# Reshaping a minibinder for an anti-sigma regulatory factor

The surface our binder covered was mostly helical: a stretch of leucine, isoleucine and methionine side chains, bordered by charged residues and a short loop. It belonged to an anti-sigma regulatory factor, a Ser/Thr protein kinase from Cytophagales.

Here was the target: MIHSIRISCLKNNLCRVRKFVEGALKQHAISPIDINLMVLAVDELCANLIIHSHNCNPKEDIEVSVSRKDNQFVFEIKDESTPSFDLLSYKEPDMQEIIADKRSGGIGLILVKKIMDEIQYERSGSANICRVSKRLVP

And here was the starting binder: NEEKEKDKKLSREFMKSFLKFFKLLVEEVKEAFKNLGGKDEEEYEYLVEIVRKKLKRQFKKFLERLDEEDRKKYMKEFEKKQEEIINQ

This is the structural model for those sequences.
């Protein structure tokens, strides 16, 4: 079953995303520890988009979806970008690049990489999809 | 009661998991700083502080399931152990 929420790009709406993801995951037999880690990862991704790609513009939206494939939870964060938004395309940053940039946003992406098992990015025209997933340990 | 003890046990397990995760991140930051030929200890400390604060905030949210006295106890222990990891 897929669950989704669409929010405007306001920092205050991050709490709605966190509650949405937590609520969707609590419907499954998942450790509260794993739930909190996955919420953290999705929260970091959404915060990066809202702040750095959409400049907290309430006229722009992101959509967050949660689905399950066998033992794997999949999260998709979708948005429509302006041309300037192309600078947020996925770059697999190593720690050296993050340190050189000194921005806290890069640290957030490292957290996502440590929490999630897979990260995929798709860009088609103005549409962006960030897909992250975590496998449950049987 | 049994539910309260389950929350405490889960909180200790979460603390251990988050501290292990924190240690791995600090080690990664330390290695990257060394590879850049880093002598700017302020820059290293800044990046470590960012990681520390992010994980502390998430741990604090998890502890909201506990009463105030237990939350303060576990937060104090978590902060102490984070500091030990940083100074290690």
């Amino acid at each position: 079953m897929i669950h989704s929420i669409r929010i405007s790009c306001l920092k205050n709406n991050l709490c709605r995303v966190r509650k949405f993801v937590e609520g969707a995951l609590k419907q499954h037999a998942i450790s509260p520890i794993d739930i909190n880690l996955m919420v953290l990862a999705v929260d970091e991704l959404c915060a990066n988009l809202i702040i750095h790609s959409h400049n907290c513009n309430p006229k722009e939206d992101i959509e967050v979806s949660v689905s399950r494939k066998d033992n794997q939870f999949v999260f998709e964060i979708k948005d429509e970008s302006t041309p300037s938004f192309d600078l947020l395309s996925y770059k697999e940053p190593d720690m050296q690049e993050i340190i050189a940039d000194k921005r806290s946003g890069g640290i957030g992406l490292i957290l996502v990489k440590k929490i999630m098992d897979e990260i995929q990015y798709e860009r088609s025209g103005s549409a962006n999809i960030c897909r992250v997933s975590k496998r449950l340990v049987p | 009661n049994e539910e309260k003890e389950k929350d405490k046990k889960l909180s200790r397990e979460f603390m251990k998991s988050f501290l292990k995760f924190f240690k791995l991140l600090v080690e990664e930051v330390k290695e990257a700083f060394k590879n850049l030929g880093g002598k700017d200890e302020e820059e290293y400390e800044y990046l470590v502080e960012i990681v520390r604060k992010k994980l502390k905030r998430q741990f604090k949210k998890f502890l909201e399931r506990l009463d105030e006295e237990d939350r303060k106890k576990y937060m104090k222990e978590f902060e102490k152990k984070q500091e030990e990891i940083i100074n290690q």

This 88-residue minibinder laid two helices against that surface. I'll compare each mutant with its parent, the best design up to that point, and only improvements were carried forward. Every structure and outcome reflects a model's prediction, with nothing measured in a lab.

## F21W and E28Y

Carrying F21W and E28Y, the mutant was predicted to bind more weakly than its parent. On the binder's first helix, Phe21 had nestled against the target's Leu111, Lys114 and Ile115, while Glu28 had paired with that lysine. The mutant could not be placed reliably, so crowding and a lost salt bridge were only possible explanations.

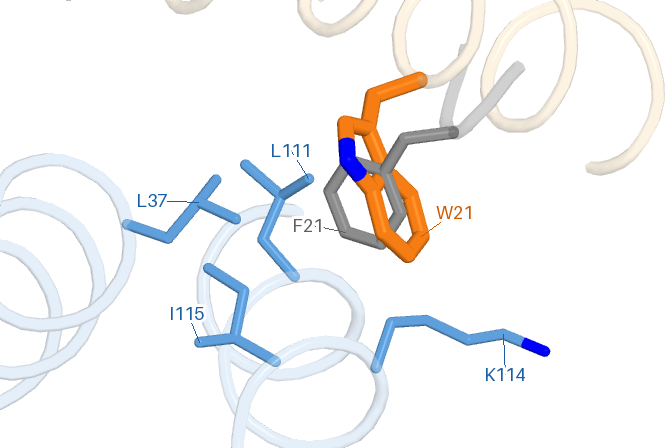
F21W beside target Leu37, Leu111, Lys114 and Ile115, with the old side chain gray, the new one orange and target residues blue. In every panel, a dashed line is a polar contact in that particular model; the description keeps to bonds found in a majority of the models.

## F14V and F21N

Once the binder acquired F14V and F21N, the complex was expected to be less stable. Both swaps removed rings from the first helix, one from beside target Asn36 and the other from the patch around target Leu111. No dependable arrangement emerged. I suspected lost hydrophobic packing, but could not single out either swap.

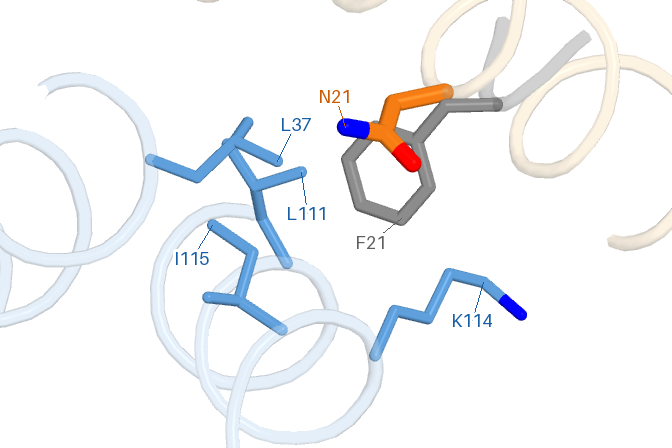
F21N beside target Leu37, Leu111, Lys114 and Ile115.

## E13L and F14Y

Taken together, E13L and F14Y appeared binding-neutral in the model. Binder Glu13 had leaned on target Ile33, whereas leucine found no lasting partner. The ring at position 14 shifted from target Asn36 to Pro32 and Ile33. This end of the first helix seemed to tolerate some rearrangement.

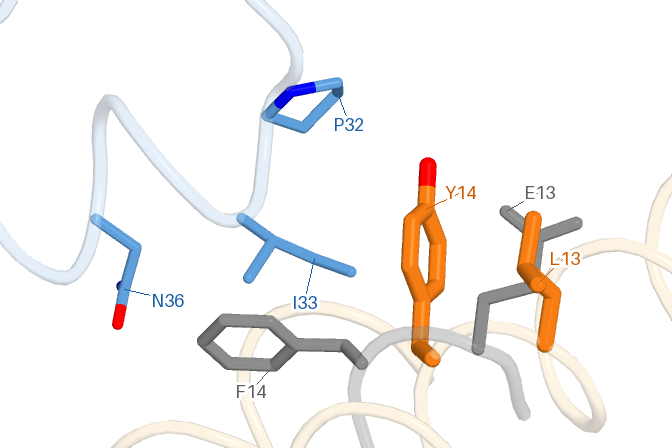
F14Y and E13L near target Pro32, Ile33 and Asn36.

## L47Y

I'd call L47Y a big winner for predicted binding. On the binder's second helix, Leu47 had rested against target Ile99. Tyrosine kept that contact and also reached the target's loop, lying against Arg103 and hydrogen-bonding to its backbone.

Elsewhere, binder Phe33 met target Ile99, and binder Asn35 bonded to target Gln96. Tyrosine plausibly suited this spot by offering a ring to the hydrophobic surface and a hydroxyl to the exposed backbone. This mutant became the parent.

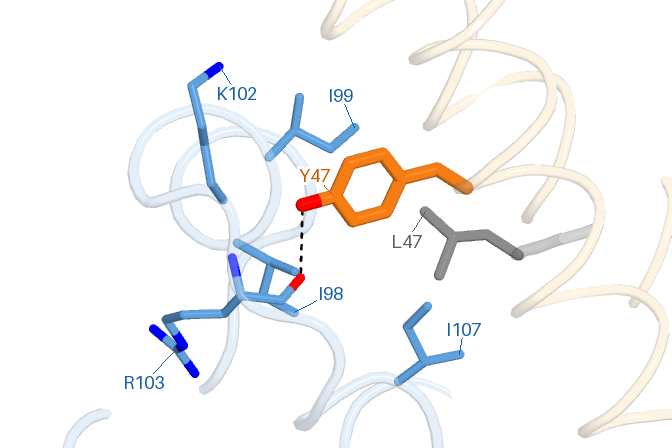
L47Y among target Ile98, Ile99, Lys102, Arg103 and Ile107.

## Y47W and V51D

From what the model said, Y47W with V51D likely diminished binding greatly. Tryptophan lacked the hydroxyl of binder Tyr47, and aspartate put a charge where Val51, one turn along, had touched target Ile107. Either could have hurt, and there was no trustworthy pose to inspect.

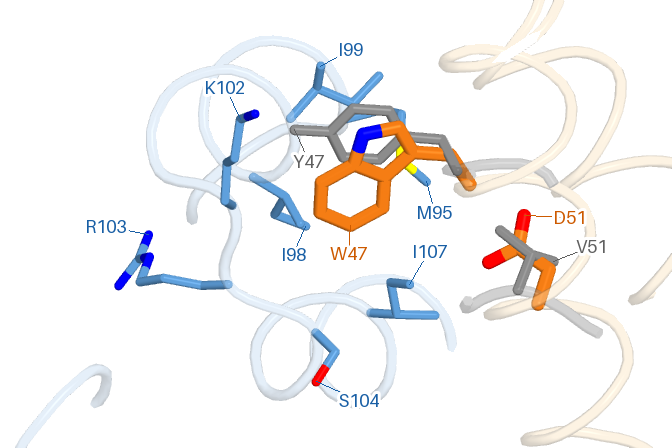
Y47W and V51D near target Met95, Ile99, Arg103 and Ile107.

## V29F and V51W

Carrying V29F and V51W, the binder was predicted to be far weaker than its parent. Its Phe29 kept target Met95 and added Ile107, while its Trp51 spread beyond target Ile107 to Glu44, Gly108 and Leu111. Yet binder Phe14 lost target Leu37 and Leu40. Two bulky rings replacing valines may have pried the distant end loose.

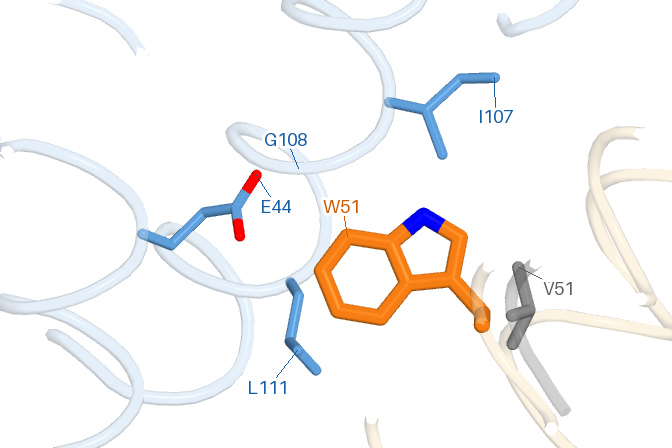
V51W near target Glu44, Ile107, Gly108 and Leu111, with the old binder laid onto the new pose.

## K54H

With K54H in the binder, the modelled complex was about as stable as before. On the second helix, lysine's salt bridge to target Glu44 gave way to a hydrogen bond from histidine, and contact with target Ile107 persisted. One polar link apparently stood in for another. The parent kept Lys54.

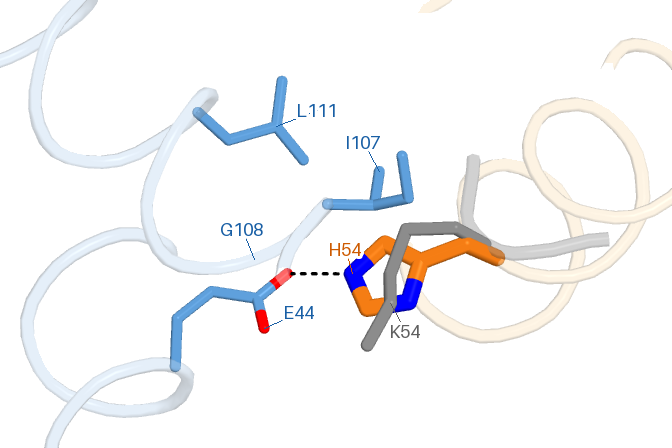
K54H beside target Glu44, Ile107, Gly108 and Leu111.

## V29L and A32L

As a pair, V29L and A32L appeared to disfavor binding in the prediction. Both first-helix positions still touched target Met95, and the new Leu32 also reached target Ile99. However, binder Asn35 and Leu36 lost their hold on target Gln96. The larger side chains may have kept the helix from settling closely.

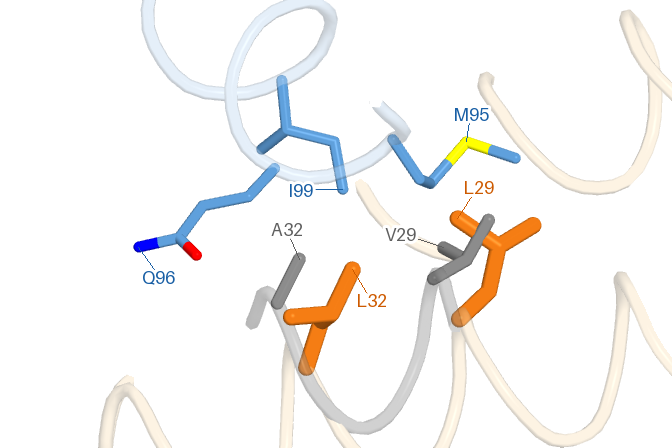
A32L and V29L against target Met95, Gln96 and Ile99.

## Y47E and R65S

I'd call Y47E with R65S a heavy loser for computed binding. Binder Tyr47 had engaged target Ile99 and Arg103, while binder Arg65 had made a salt bridge to target Glu22 and a hydrogen bond to Asn36. The mutant's placement was uncertain, perhaps because the second helix had given up two widely spaced anchors at once.

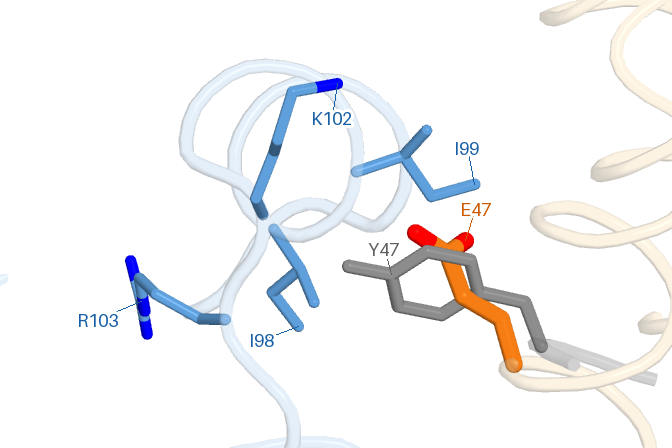
Y47E near target Ile98, Ile99, Lys102 and Arg103, with the mutant laid onto the earlier design's pose.

## S17V and L24E

According to the model, S17V with L24E likely enhanced binding. On the first helix, Ser17 and Leu24 had only grazed the target. Now the valine sat against target Leu37, and the glutamate formed a salt bridge with target Lys114. Binder Gln58 also gained a hydrogen bond to target Asp43.

Each swap matched its neighbor's chemistry, though I could not divide the credit. Both entered the new parent.

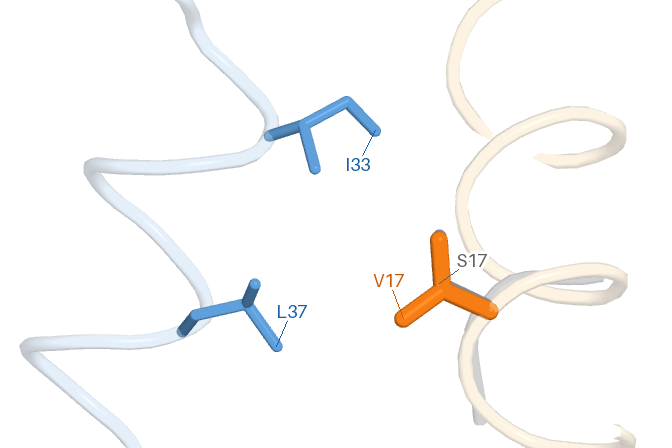
S17V beside target Ile33 and Leu37.

## E28W and Y47F

Carrying E28W and Y47F, the mutant was expected to bind much more weakly than its parent. Binder Trp28 touched target Met95 and Ile110 but gave up the salt bridge to Lys114. Binder Phe47 lay against target Ile98, Ile99 and Ile107, without the bond to Arg103's backbone. That fitted a role for tyrosine's hydroxyl, although tryptophan could have shared the blame.

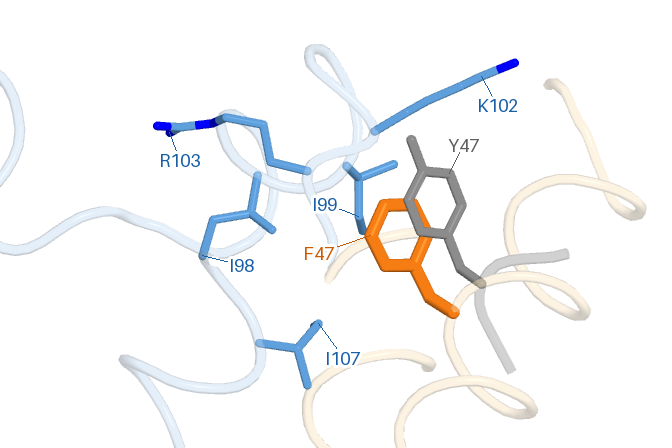
Y47F among target Ile98, Ile99, Lys102, Arg103 and Ile107.

## V51D

When the binder acquired V51D alone, the predicted complex became far less stable. Valine had fitted against target Ile107, whereas aspartate merely brushed it and Met95. Binder Gln58 also lost its bond to target Asp43. Burying a charge among hydrophobic residues was probably costly, and might have sufficed to explain the earlier result with Y47W.

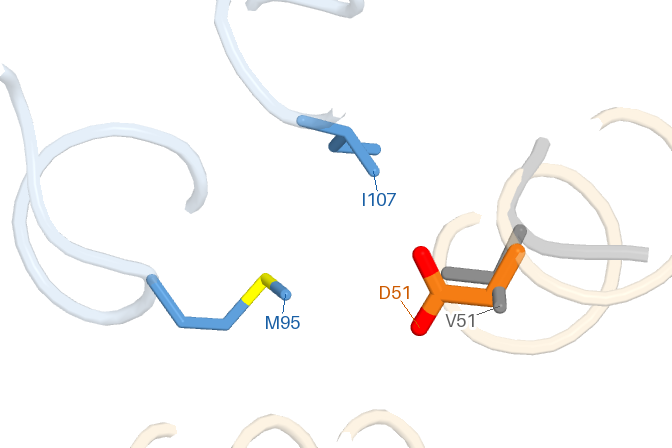
V51D beside target Met95 and Ile107.

## F18L and G38L

Taken together, F18L and G38L appeared to favor binding in the model. Binder Phe18 had rested on target Leu40, which leucine only skimmed. In the binder's loop, Gly38 had lacked a steady partner, and leucine just reached target Ile99 and Lys102.

Binder Val29 gained contact with target Ile99, but these small changes did not really explain the result. Both swaps were carried forward.

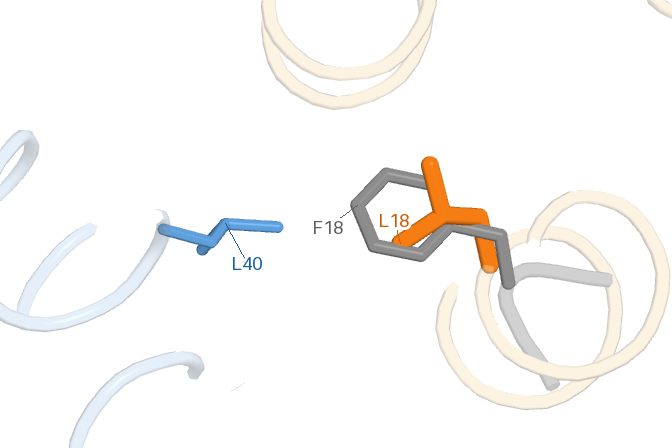
F18L beside target Leu40.

## E28L and Y46H

I'd call E28L with Y46H neutral for predicted binding. Binder Leu28 kept target Met95 but lost the salt bridge to Lys114, while position 46 lost a faint touch on target Ser104. That bridge seemed dispensable here, possibly because binder Glu24 also paired with the lysine.

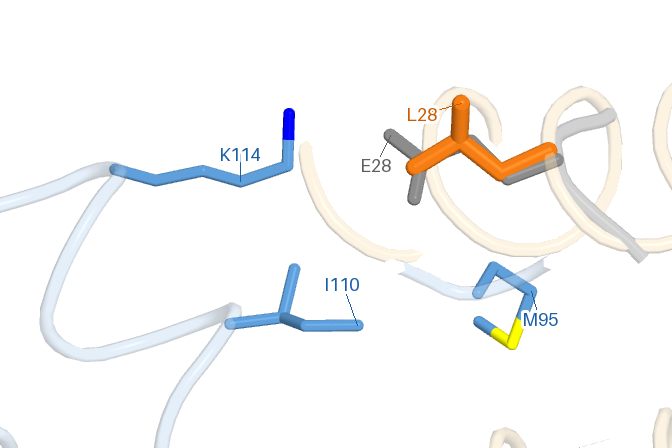
E28L near target Met95, Ile110 and Lys114.

## E43D and E64D

From what the model said, E43D with E64D likely had little effect on binding. These second-helix glutamates had formed salt bridges with target Lys102 and Arg18, respectively, and neither shorter aspartate held a partner. Such peripheral pairs compete with water, which may be why losing them cost so little.

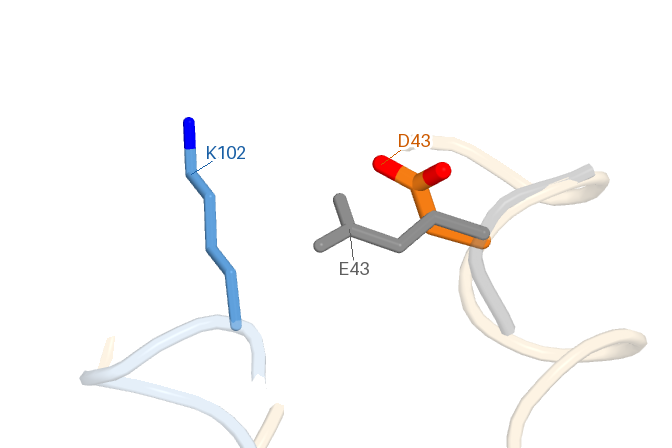
E43D beside target Lys102.

## L10V and L38D

Carrying L10V and L38D, the mutant was predicted to bind much like its parent. Early in the first helix, valine kept target Pro32 but let go of Ile33. In the binder's loop, aspartate lost leucine's light contacts with target Ile99 and Lys102, suggesting that those mattered little. Neither swap was kept.

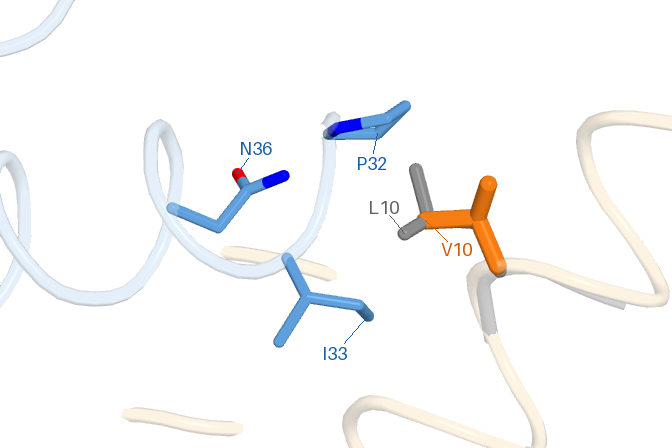
L10V near target Pro32, Ile33 and Asn36.

## What this target wanted

The best design combined L47Y, S17V, L24E, F18L and G38L, and was predicted to bind far better than the start.

Its sequence was: NEEKEKDKKLSREFMKVLLKFFKELVEEVKEAFKNLGLKDEEEYEYYVEIVRKKLKRQFKKFLERLDEEDRKKYMKEFEKKQEEIINQ

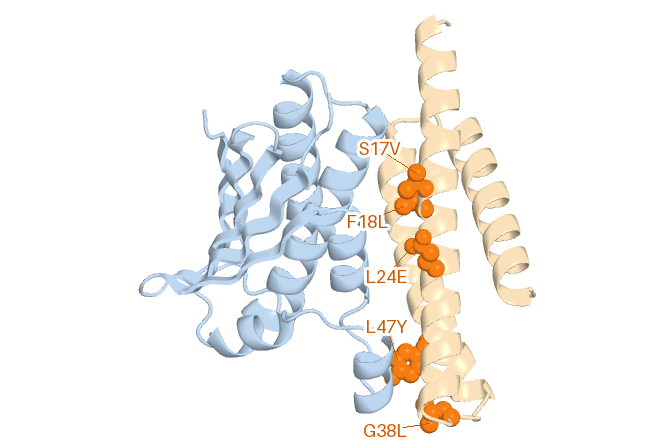
The whole final complex, with the target pale blue, the binder pale orange and side chains that differ from the start as orange spheres.

Above all, the predictions favored tyrosine at binder position 47, covering target Ile99 and bonding to the backbone of Arg103. They also favored a compact hydrophobic residue, valine, at 51 against target Ile107.

The evidence along the first helix came from paired swaps, so it was less direct. It supported phenylalanine at 21 against target Leu111 and Ile115, small side chains at 29 and 32 beside target Met95, valine at 17 on target Leu37, and glutamate at 24 facing target Lys114. The leucines at 18 and 38 helped as a pair, for unclear reasons.

Binder positions 10, 13, 43, 46, 54 and 64 tolerated the swaps tried. The predictions argued against a negative charge at 51, against combinations that removed Tyr47 or Phe21, and against extra bulk across 29, 32 and 51, even where it added local contacts.